# Shaping an antibody against Peptidase S9

A phenylalanine is the only aromatic residue in this largely polar site of strands and loops. The target is the prolyl oligopeptidase active site region of Peptidase S9 from Indibacter alkaliphilus, and the binder is an antibody Fv. All structures and binding outcomes here are computed, and none is measured.

Target: MDKLYTLSDPQIAPDGKSILVVVAKPDTLTNKFKSSIHQVDIATQSSQQLTFDRVSVSSPKWSPSGTQMAFIAADAEKKSQIFVLTMAGGEAKQITNSPTGVLVFSWRPDGKMIAFSQFDEVANKKK

Starting antibody: VH: EVQLVESGGGLIQPGGSLRLSCAASGLTISHYDMHWVRQAPGKGLEWVSVLDTEGKTNYADSVKGRFTISRNNSKNTLYLQMNSLRAEDTAIYYCARAFLNYLASWGQGTLVTVSS VL: DIQMTQSPSSVSASVGDRVTITCRASQGDSSRLAWYQQKPGKAPQLLIYATSNLQSGVPPRFSGSGSGTDFTLTITSLQPEDFASYYCQQTSSGGRATFGGGTKVEIK

The predicted pose of the binder on its target:
């Protein structure tokens, strides 16, 4: 049985064999959604949950090589930050410490850097 | 860094029982399918058992009914209870963590020797 | 259950050689085939997943290919650290895994 409730933001892997998806399911106690990011293998339809124990996650993006995923999630102070995990590796690691929260980001084509923007008028970008 | 460390191997007589442990760090074992794989001396790899994220288990026919895979989430530890041991169960036992059905992380193994 | 036939069982080769190892499955599913490397006295390590995807840190001299029931692992220029045993593996329903019999790559 597929455990997906609603799907959004599908991201096809660079090799075309997998998809990242955001899975959201309603929490009827709080009347809010909780989300997680899953990898789905296209040929087998097997699914692997990639993020755990988070209220919400968004904006999954494959690294150019397909070996990593970056995404937005809240830190302990409820500020949006970028986290990166290695596919088939361990847990995601926070790579930004924006005091106002991260808005959008993208990978540099060589996969070595991430550019992002943050809230407010301060013109600081971390690449 | 993901690490899996097996323990509990040793010398046991046929018919005996032994419990193997696999302590994990750098990942939460309940988030992944966890496997046991064994390798008899000088032989190839033989799959033994899996415990999936929903608690469902499966076993190789050669061990079904004698071995039980389980985990303790608060200790982040996987177990293999081995009963009614036979000489052919002699092997290095590895625990492994799956990712999309591939065994992406392995421990270094623990040796079980079953002989009289 | 899936049965995996791996050949050759051993190969003697020199540094710089091209080595090819084959694996045949009784039922084909190229999306579920993996290759593992095991150096003497060490645990296996995942080398290739989904037939052709290199695991992180695996040198590009390794490649995997195949379709249907026939799969290959190729080392295009054998290095001293590549002398090891290699295993193919496929997963069936219920998370059951099946390994090939292994191929030992030895220095000539």
């Amino acid at each position: 049985m597929d455990k997906l409730y609603t799907l959004s933001d599908p991201q096809i892997a660079p090799d075309g064999k997998s998809i990242l998806v955001v899975v959201a399911k309603p929490d009827t106690l709080t009347n809010k959604f909780k989300s997680s990011i899953h990898q789905v293998d296209i040929a087998t339809q097997s699914s692997q949950q990639l993020t755990f124990d988070r209220v919400s996650v968004s904006s999954p993006k494959w690294s150019p090589s397909g070996t990593q995923m970056a995404f937005i999630a809240a830190d302990a102070e409820k500020k949006s930050q970028i986290f990166v995990l290695t596919m088939a590796g361990g847990e995601a690691k926070q790579i930004t410490n924006s005091p106002t929260g991260v808005l959008v980001f993208s990978w540099r084509p060589d996969g070595k850097m991430i550019a992002f923007s943050q809230f407010d008028e301060v013109a600081n970008k971390k690449k | 860094e993901v690490q899996l460390v097996e323990s509990g191997g040793g010398l046991i007589q046929p018919g005996g029982s032994l419990r193997l442990s696999c302590a994990a760090s750098g990942l939460t074992i309940s988030h992944y399918d966890m496997h046991w794989v064994r390798q008899a001396p000088g032989k190839g790899l033989e799959w033994v058992s899996v415990l999936d994220t929903e608690g469902k288990t499966n076993y190789a026919d050669s061990v079904k009914g004698r071995f039980t895979i389980s985990r303790n989430n608060s200790k982040n530890t996987l177990y293999l209870q081995m009963n009614s041991l036979r000489a052919e169960d002699t092997a290095i036992y590895y625990c492994a963590r799956a990712f999309l059905n591939y065994l992406a992380s392995w421990g270094q193994g623990t040796l079980v020797t079953v002989s009289s | 259950d899936i049965q995996m036939t791996q050949s050759p069982s051993s190969v003697s080769a020199s540094v710089g050689d091209r080595v090819t190892i084959t694996c045949r499955a009784s039922q084909g599913d190229s999306s579920r085939l993996a290759w593992y490397q095991q150096k003497p006295g060490k645990a296996p390590q995942l080398l290739i997943y989904a037939t052709s995807n290199l695991q992180s840190g695996v040198p590009p001299r390794f490649s995997g290919s195949g379709s249907g029931t026939d799969f290959t692992l190729t080392i295009t220029s054998l290095q001293p650290e590549d002398f090891a045993s290699y295993y193919c593996q496929q997963t069936s329903s219920g998370g059951r895994a099946t390994f090939g019999g292994g191929t030992k790559v030895e220095i000539k």

HC and LC mark the heavy and light chains, each numbered sequentially. Every design is built on, and compared with, the current lead, initially the starting antibody.

## Design 1: HC Phe99Glu + LC Arg32Thr + LC Ala50Lys

HC Phe99, in CDR-H3, rests against target Gln39, Gln48, Leu50, Met87 and Ala88. LC Arg32 grazes target Thr44 and Ser46, while LC Ala50 has no lasting contact.

The design underperforms badly in silico, with no reliable pose. Burying a carboxylate in place of a ring is probably costly, although the other replacements may contribute.

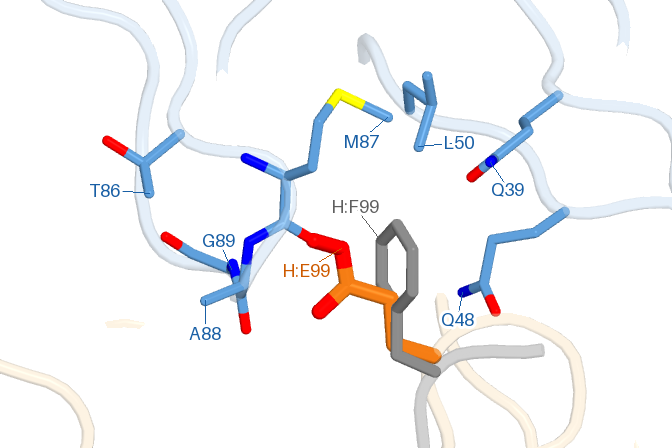
HC Phe99Glu near target Gln48, Leu50 and Ala88, with old side chains gray, new ones orange and target residues blue. The close-ups each come from a single predicted structure, whose polar contacts are dashed; the description keeps to bonds found in a majority of the models.

## Design 2: HC His31Arg + LC Asp29Asn + LC Gln55Arg

HC His31, in CDR-H1, lies against target Phe52. LC Gln55 brushes target Ala88, and LC Asp29 makes no stable contact.

The combination is computed to be unfavorable. HC Arg31 keeps the Phe52 contact and adds a salt bridge to target Asp53, while neither new LC residue engages. The contacts do not explain the decline.

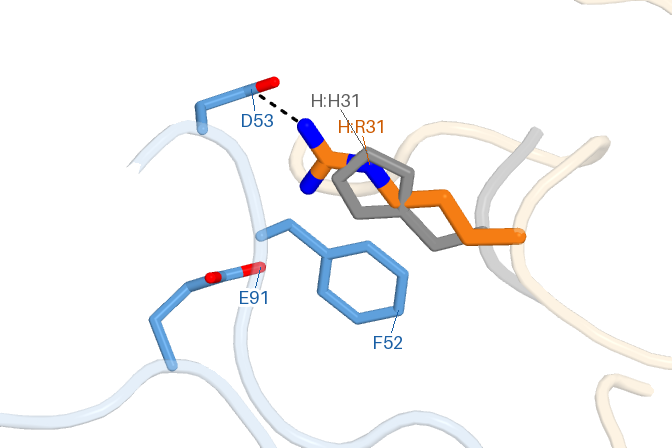
HC His31Arg beside target Phe52 and Asp53.

## Design 3: HC Ser30Arg + HC Asn101Asp + LC Asn53Ser

HC Ser30, in CDR-H1, has no lasting partner. HC Asn101 hydrogen-bonds to target Ser46, and LC Asn53 skims target Asp15 and Lys17.

This design outperforms the starting antibody in silico and becomes the current lead. HC Arg30 forms a salt bridge with target Asp53, HC Asp101 retains the Ser46 bond, and LC Ser53 grazes only Lys17. HC Tyr32 also settles against target Gln48. The new charge pair plausibly helps, but is not tested alone.

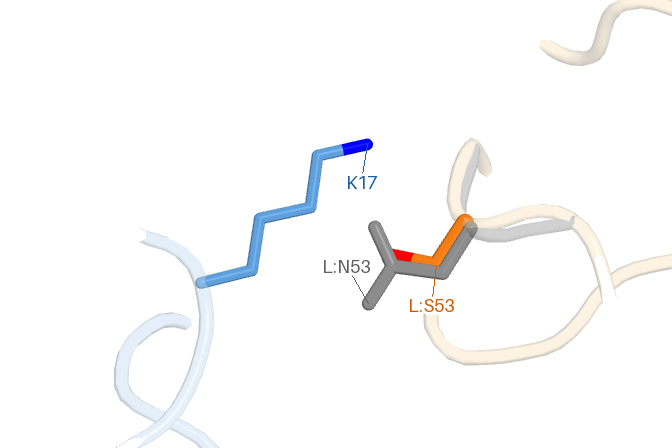
LC Asn53Ser near target Lys17, with the old binder superposed on the new pose.

## Design 4: HC Thr28Ser + HC Tyr32His + HC Arg97Gly

In CDR-H1, HC Thr28 hydrogen-bonds to target Glu91, and HC Tyr32 contacts target Gln48 and Phe52. HC Arg97 bonds to the backbone of target Ala88.

The result is computed to be strongly unfavorable, and its pose is uncertain. Shrinking three contacting side chains together may remove too much support.

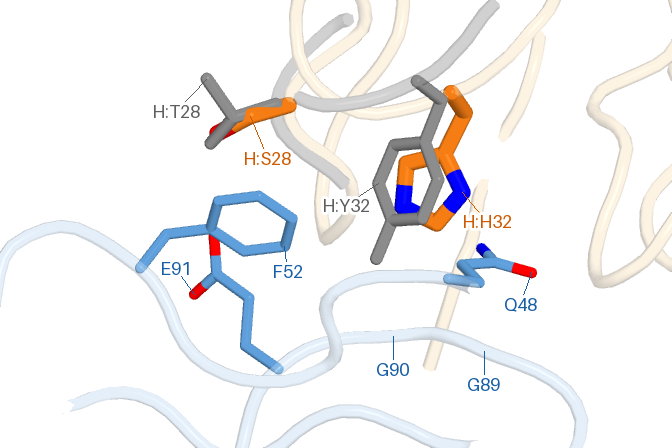
HC Tyr32His and Thr28Ser near target Gln48, Phe52 and Glu91.

## Design 5: HC Ala98Pro

HC Ala98, early in CDR-H3, only grazes target Gln48.

The replacement underperforms in silico, though the light contact remains. Proline restricts the backbone and lacks an amide hydrogen, so it may disturb the loop carrying HC Phe99 and Leu100.

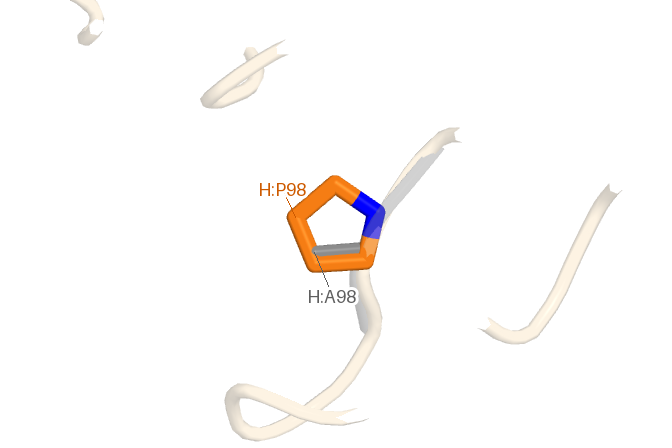
HC Ala98Pro, with no target residue close enough to draw.

## Design 6: HC Ser105Arg + LC Ser31Asp + LC Ser52Asn

HC Ser105 brushes target Ala88. LC Ser31, in CDR-L1, rests on target Thr44, and LC Ser52, in CDR-L2, makes a backbone hydrogen bond with target Lys17.

Together these are computed to be unfavorable. LC Asn52 adds a second bond to Lys17, but LC Asp31 merely skims target Ala43 and Thr44. HC Arg105 finds no partner, and HC Val2 leaves target Gly89. Looser packing may outweigh the added bond.

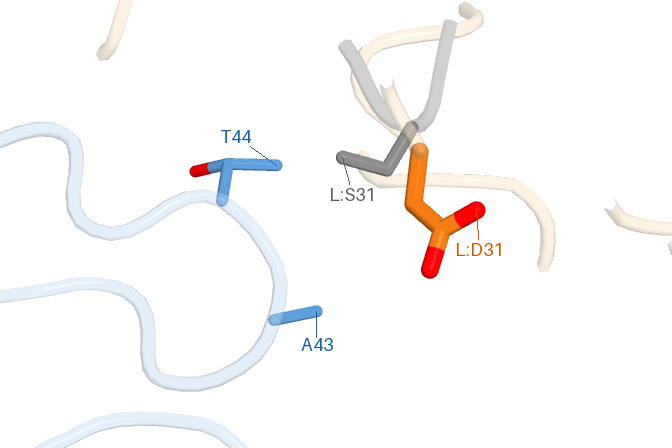
LC Ser31Asp beside target Ala43 and Thr44.

## Design 7: HC Arg30Ser + LC Arg32Pro + LC Ser52Thr

HC Arg30 pairs with target Asp53, LC Arg32 lies against target Thr44, and LC Ser52 bonds through its backbone to target Lys17.

In silico, the design underperforms severely and has no dependable pose. Serine cannot keep the salt bridge, and proline may distort CDR-L1; either could matter.

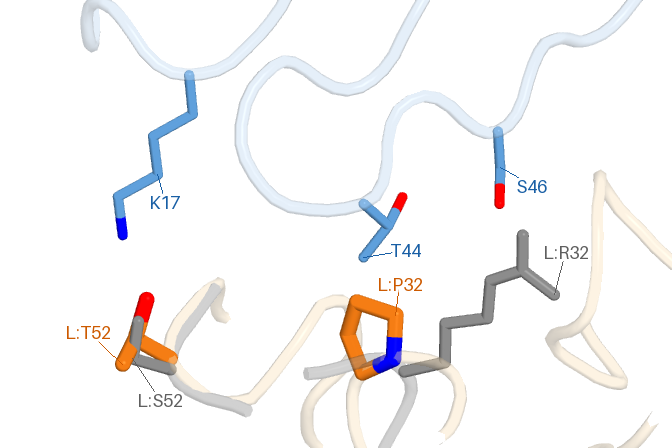
LC Arg32Pro and Ser52Thr near target Lys17, Thr44 and Ser46, superposed on the earlier pose.

## Design 8: HC Tyr102Lys + LC Asp29Ile

HC Tyr102, in CDR-H3, lightly touches target Thr44. LC Asp29, in CDR-L1, has no stable contact.

The pair is computed to be favorable and is carried forward. Neither new residue holds the target, and packing is lost between HC Val2 and target Gly89 and between HC Phe99 and target Ala88. The contacts leave this gain unexplained.

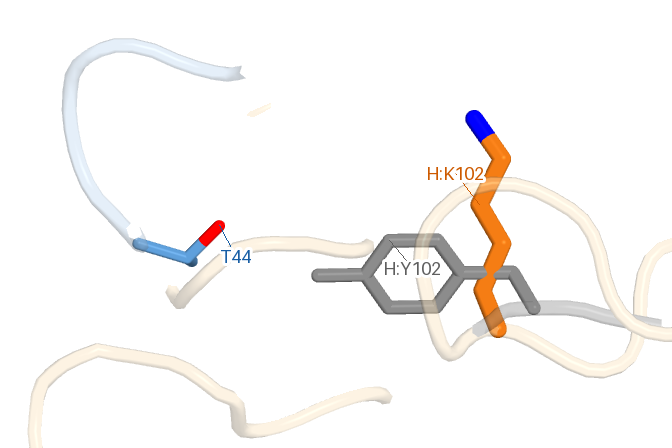
HC Tyr102Lys near target Thr44.

## Design 9: LC Ser52Asp

In the current lead, LC Ser52 no longer holds the target steadily.

The replacement is computed to be roughly neutral and is not kept. LC Asp52 does form a salt bridge with target Lys17, but the pairing may only repay the cost of stripping water from both charges.

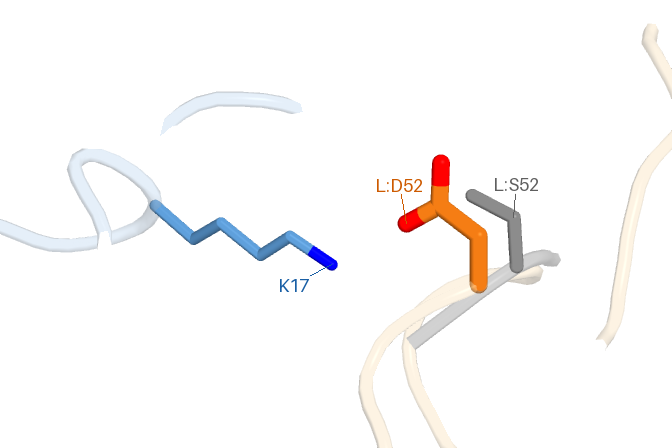
LC Ser52Asp beside target Lys17.

## Design 10: HC Lys102Tyr + LC Ser31Ala + LC Arg32Gly

HC Lys102 has no lasting contact, and LC Ser31 skims target Ala43 and Thr44. LC Arg32 rests on Thr44 and hydrogen-bonds to target Ser46.

This design underperforms by a wide margin in silico, without a trustworthy pose. Earlier leads tolerate HC Tyr102, so suspicion falls on CDR-L1, particularly the lost arginine.

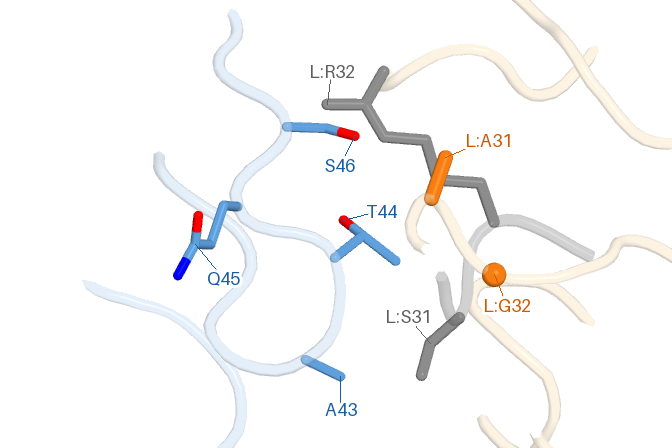
LC Arg32Gly and Ser31Ala near target Ala43, Thr44 and Ser46, superposed on the earlier pose.

## Design 11: HC Tyr32Ile + HC Phe99Pro + HC Leu100Met

All three residues contact target Gln48. HC Phe99 also reaches target Leu50, while HC Leu100 covers target Gln39, Ser46 and Ser47 and makes a backbone hydrogen bond with Gln48.

The set is computed to be highly unfavorable. HC Ile32 disengages, and HC Pro99 only brushes Gln48. HC Met100 keeps the packing and adds target Asp41, but loses the backbone bond. Together, the replacements probably dismantle the close fit around Gln48.

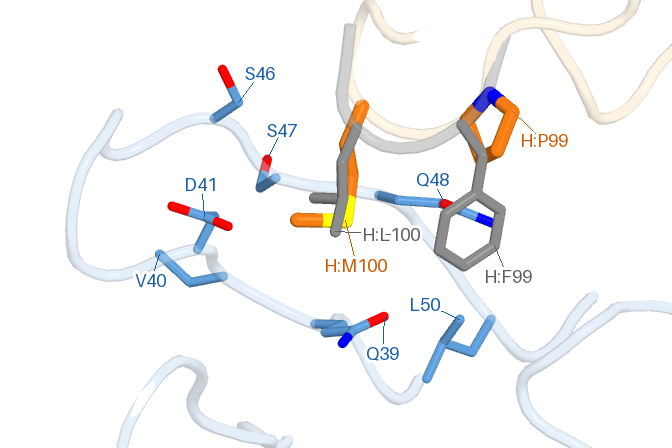
HC Leu100Met and Phe99Pro near target Gln39, Asp41, Gln48 and Leu50.

## Design 12: HC Ala98Gln

HC Ala98 still makes only glancing contact with target Gln48.

Glutamine outperforms alanine in silico, giving a new current lead. Its own contact stays marginal, but HC Asp101 now touches and hydrogen-bonds to target Thr44. Considered alongside the proline result, this suggests that position 98 acts through loop shape.

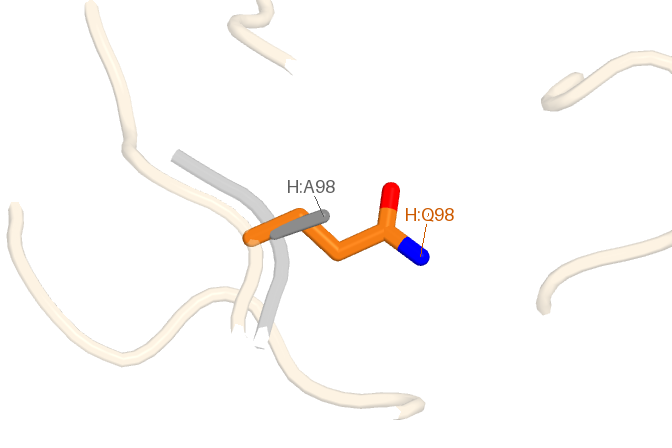
HC Ala98Gln, with no target residue within drawing range.

## Design 13: HC Gly26Asn + HC His31Val

In CDR-H1, HC Gly26 skims target Gly89, Gly90 and Glu91, and HC His31 lies against target Phe52.

The computed effect is sharply unfavorable, and no pose is convincing. Branched valine may fit Phe52 less well than a flat ring, or asparagine may crowd the space beside the target loop.

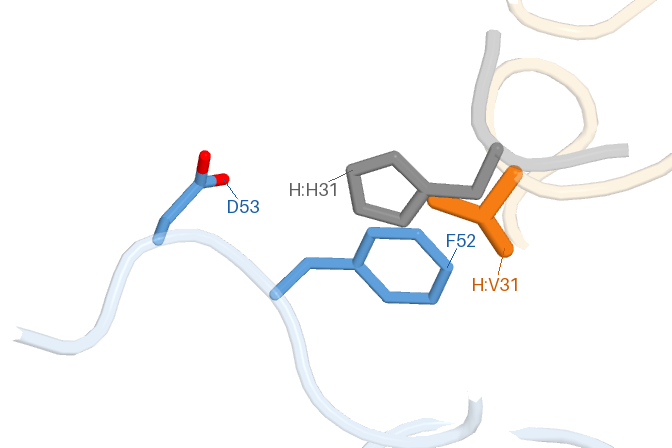
HC His31Val near target Phe52 and Asp53.

## Design 14: HC His31Met + HC Leu100Thr + HC Asp101Thr

HC His31 contacts target Phe52. HC Leu100 spans target Gln39 and Ser46 through Gln48, while HC Asp101 hydrogen-bonds to target Thr44 and Ser46.

The design underperforms heavily in silico and cannot be placed reliably. Threonine offers less nonpolar surface than leucine and lacks aspartate's charged acceptor group, so CDR-H3 may lose its grip. Losing the histidine could add to this.

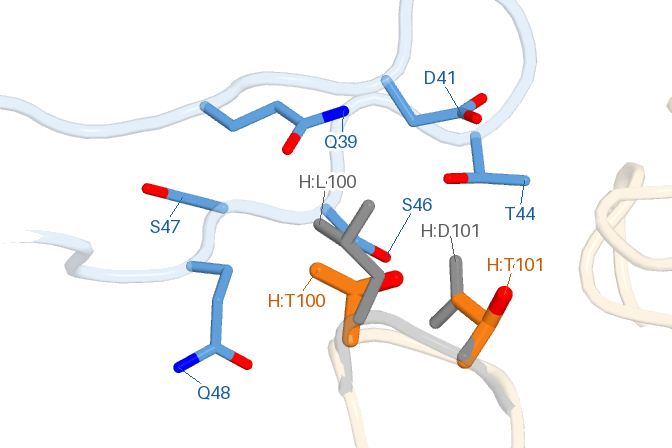
HC Leu100Thr and Asp101Thr near target Thr44, Ser46 and Gln48, superposed on the earlier pose.

## Design 15: HC Arg97Tyr + HC Lys102Tyr + LC Ser56Arg

HC Arg97 hydrogen-bonds to the backbone of target Ala88. HC Lys102 has no steady partner, and LC Ser56, in CDR-L2, grazes target Thr67.

These replacements outperform the current lead in silico and are kept. HC Tyr97 preserves the Ala88 bond, HC Tyr102 brushes Ala88, and LC Arg56 lies against Thr67. HC Leu27 and Tyr32 gain packing with target Gly89. HC Phe99 takes over target Gln39 from HC Leu100, and HC Asp101 loses its packing with target Thr44 but keeps the hydrogen bond. Fuller coverage of the Gly89 loop may explain the gain, which no single replacement can claim.

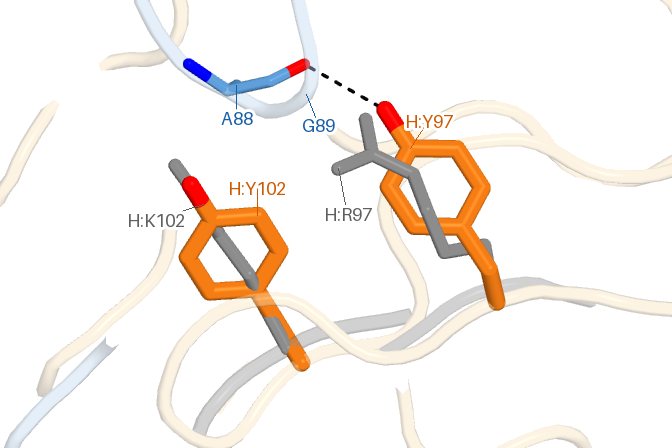
HC Arg97Tyr and Lys102Tyr near target Ala88 and Gly89.

## The resulting antibody

Design 15 is the best overall and far outperforms the start in silico, with a confidently predicted interface. It carries HC Ser30Arg + Arg97Tyr + Ala98Gln + Asn101Asp and LC Asp29Ile + Asn53Ser + Ser56Arg.

Final antibody: VH: EVQLVESGGGLIQPGGSLRLSCAASGLTIRHYDMHWVRQAPGKGLEWVSVLDTEGKTNYADSVKGRFTISRNNSKNTLYLQMNSLRAEDTAIYYCAYQFLDYLASWGQGTLVTVSS VL: DIQMTQSPSSVSASVGDRVTITCRASQGISSRLAWYQQKPGKAPQLLIYATSSLQRGVPPRFSGSGSGTDFTLTITSLQPEDFASYYCQQTSSGGRATFGGGTKVEIK

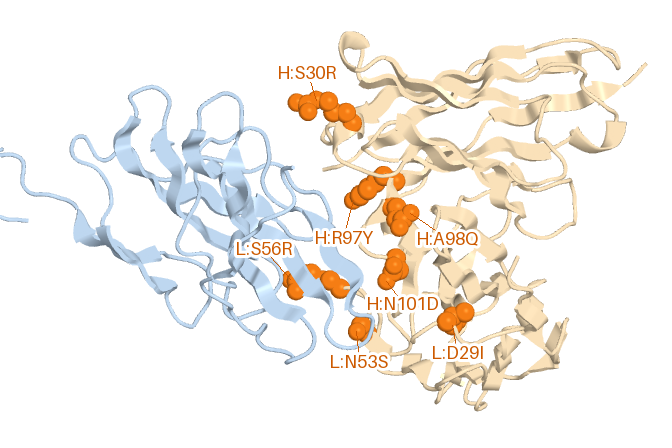
The final complex, with the target pale blue, the binder pale orange and side chains that differ from the start as orange spheres.

## What this target wants

The predictions favor a CDR-H3 core with aromatic HC Phe99 over target Gln48 and Leu50, and nonpolar HC Leu100 along the Ser46 to Gln48 strand. They also favor a hydrogen-bond donor at HC 97 for the target Ala88 backbone, glutamine at HC 98, and an acceptor at HC 101 for target Thr44 and Ser46.

Around this core, the preferred designs place the rings of HC His31 and Tyr32 against target Phe52, HC Arg30 opposite target Asp53, and HC Thr28 beside target Glu91. LC Arg32 rests on target Thr44, and LC Arg56 on target Thr67. Most of these preferences are inferred from combined replacements.

The predictions argue against proline at HC 98 or 99, shortening LC Arg32, and giving up the rings at HC 31, 32 or 99. An extra salt bridge or hydrogen bond to target Lys17 brings no computed gain in the designs tried.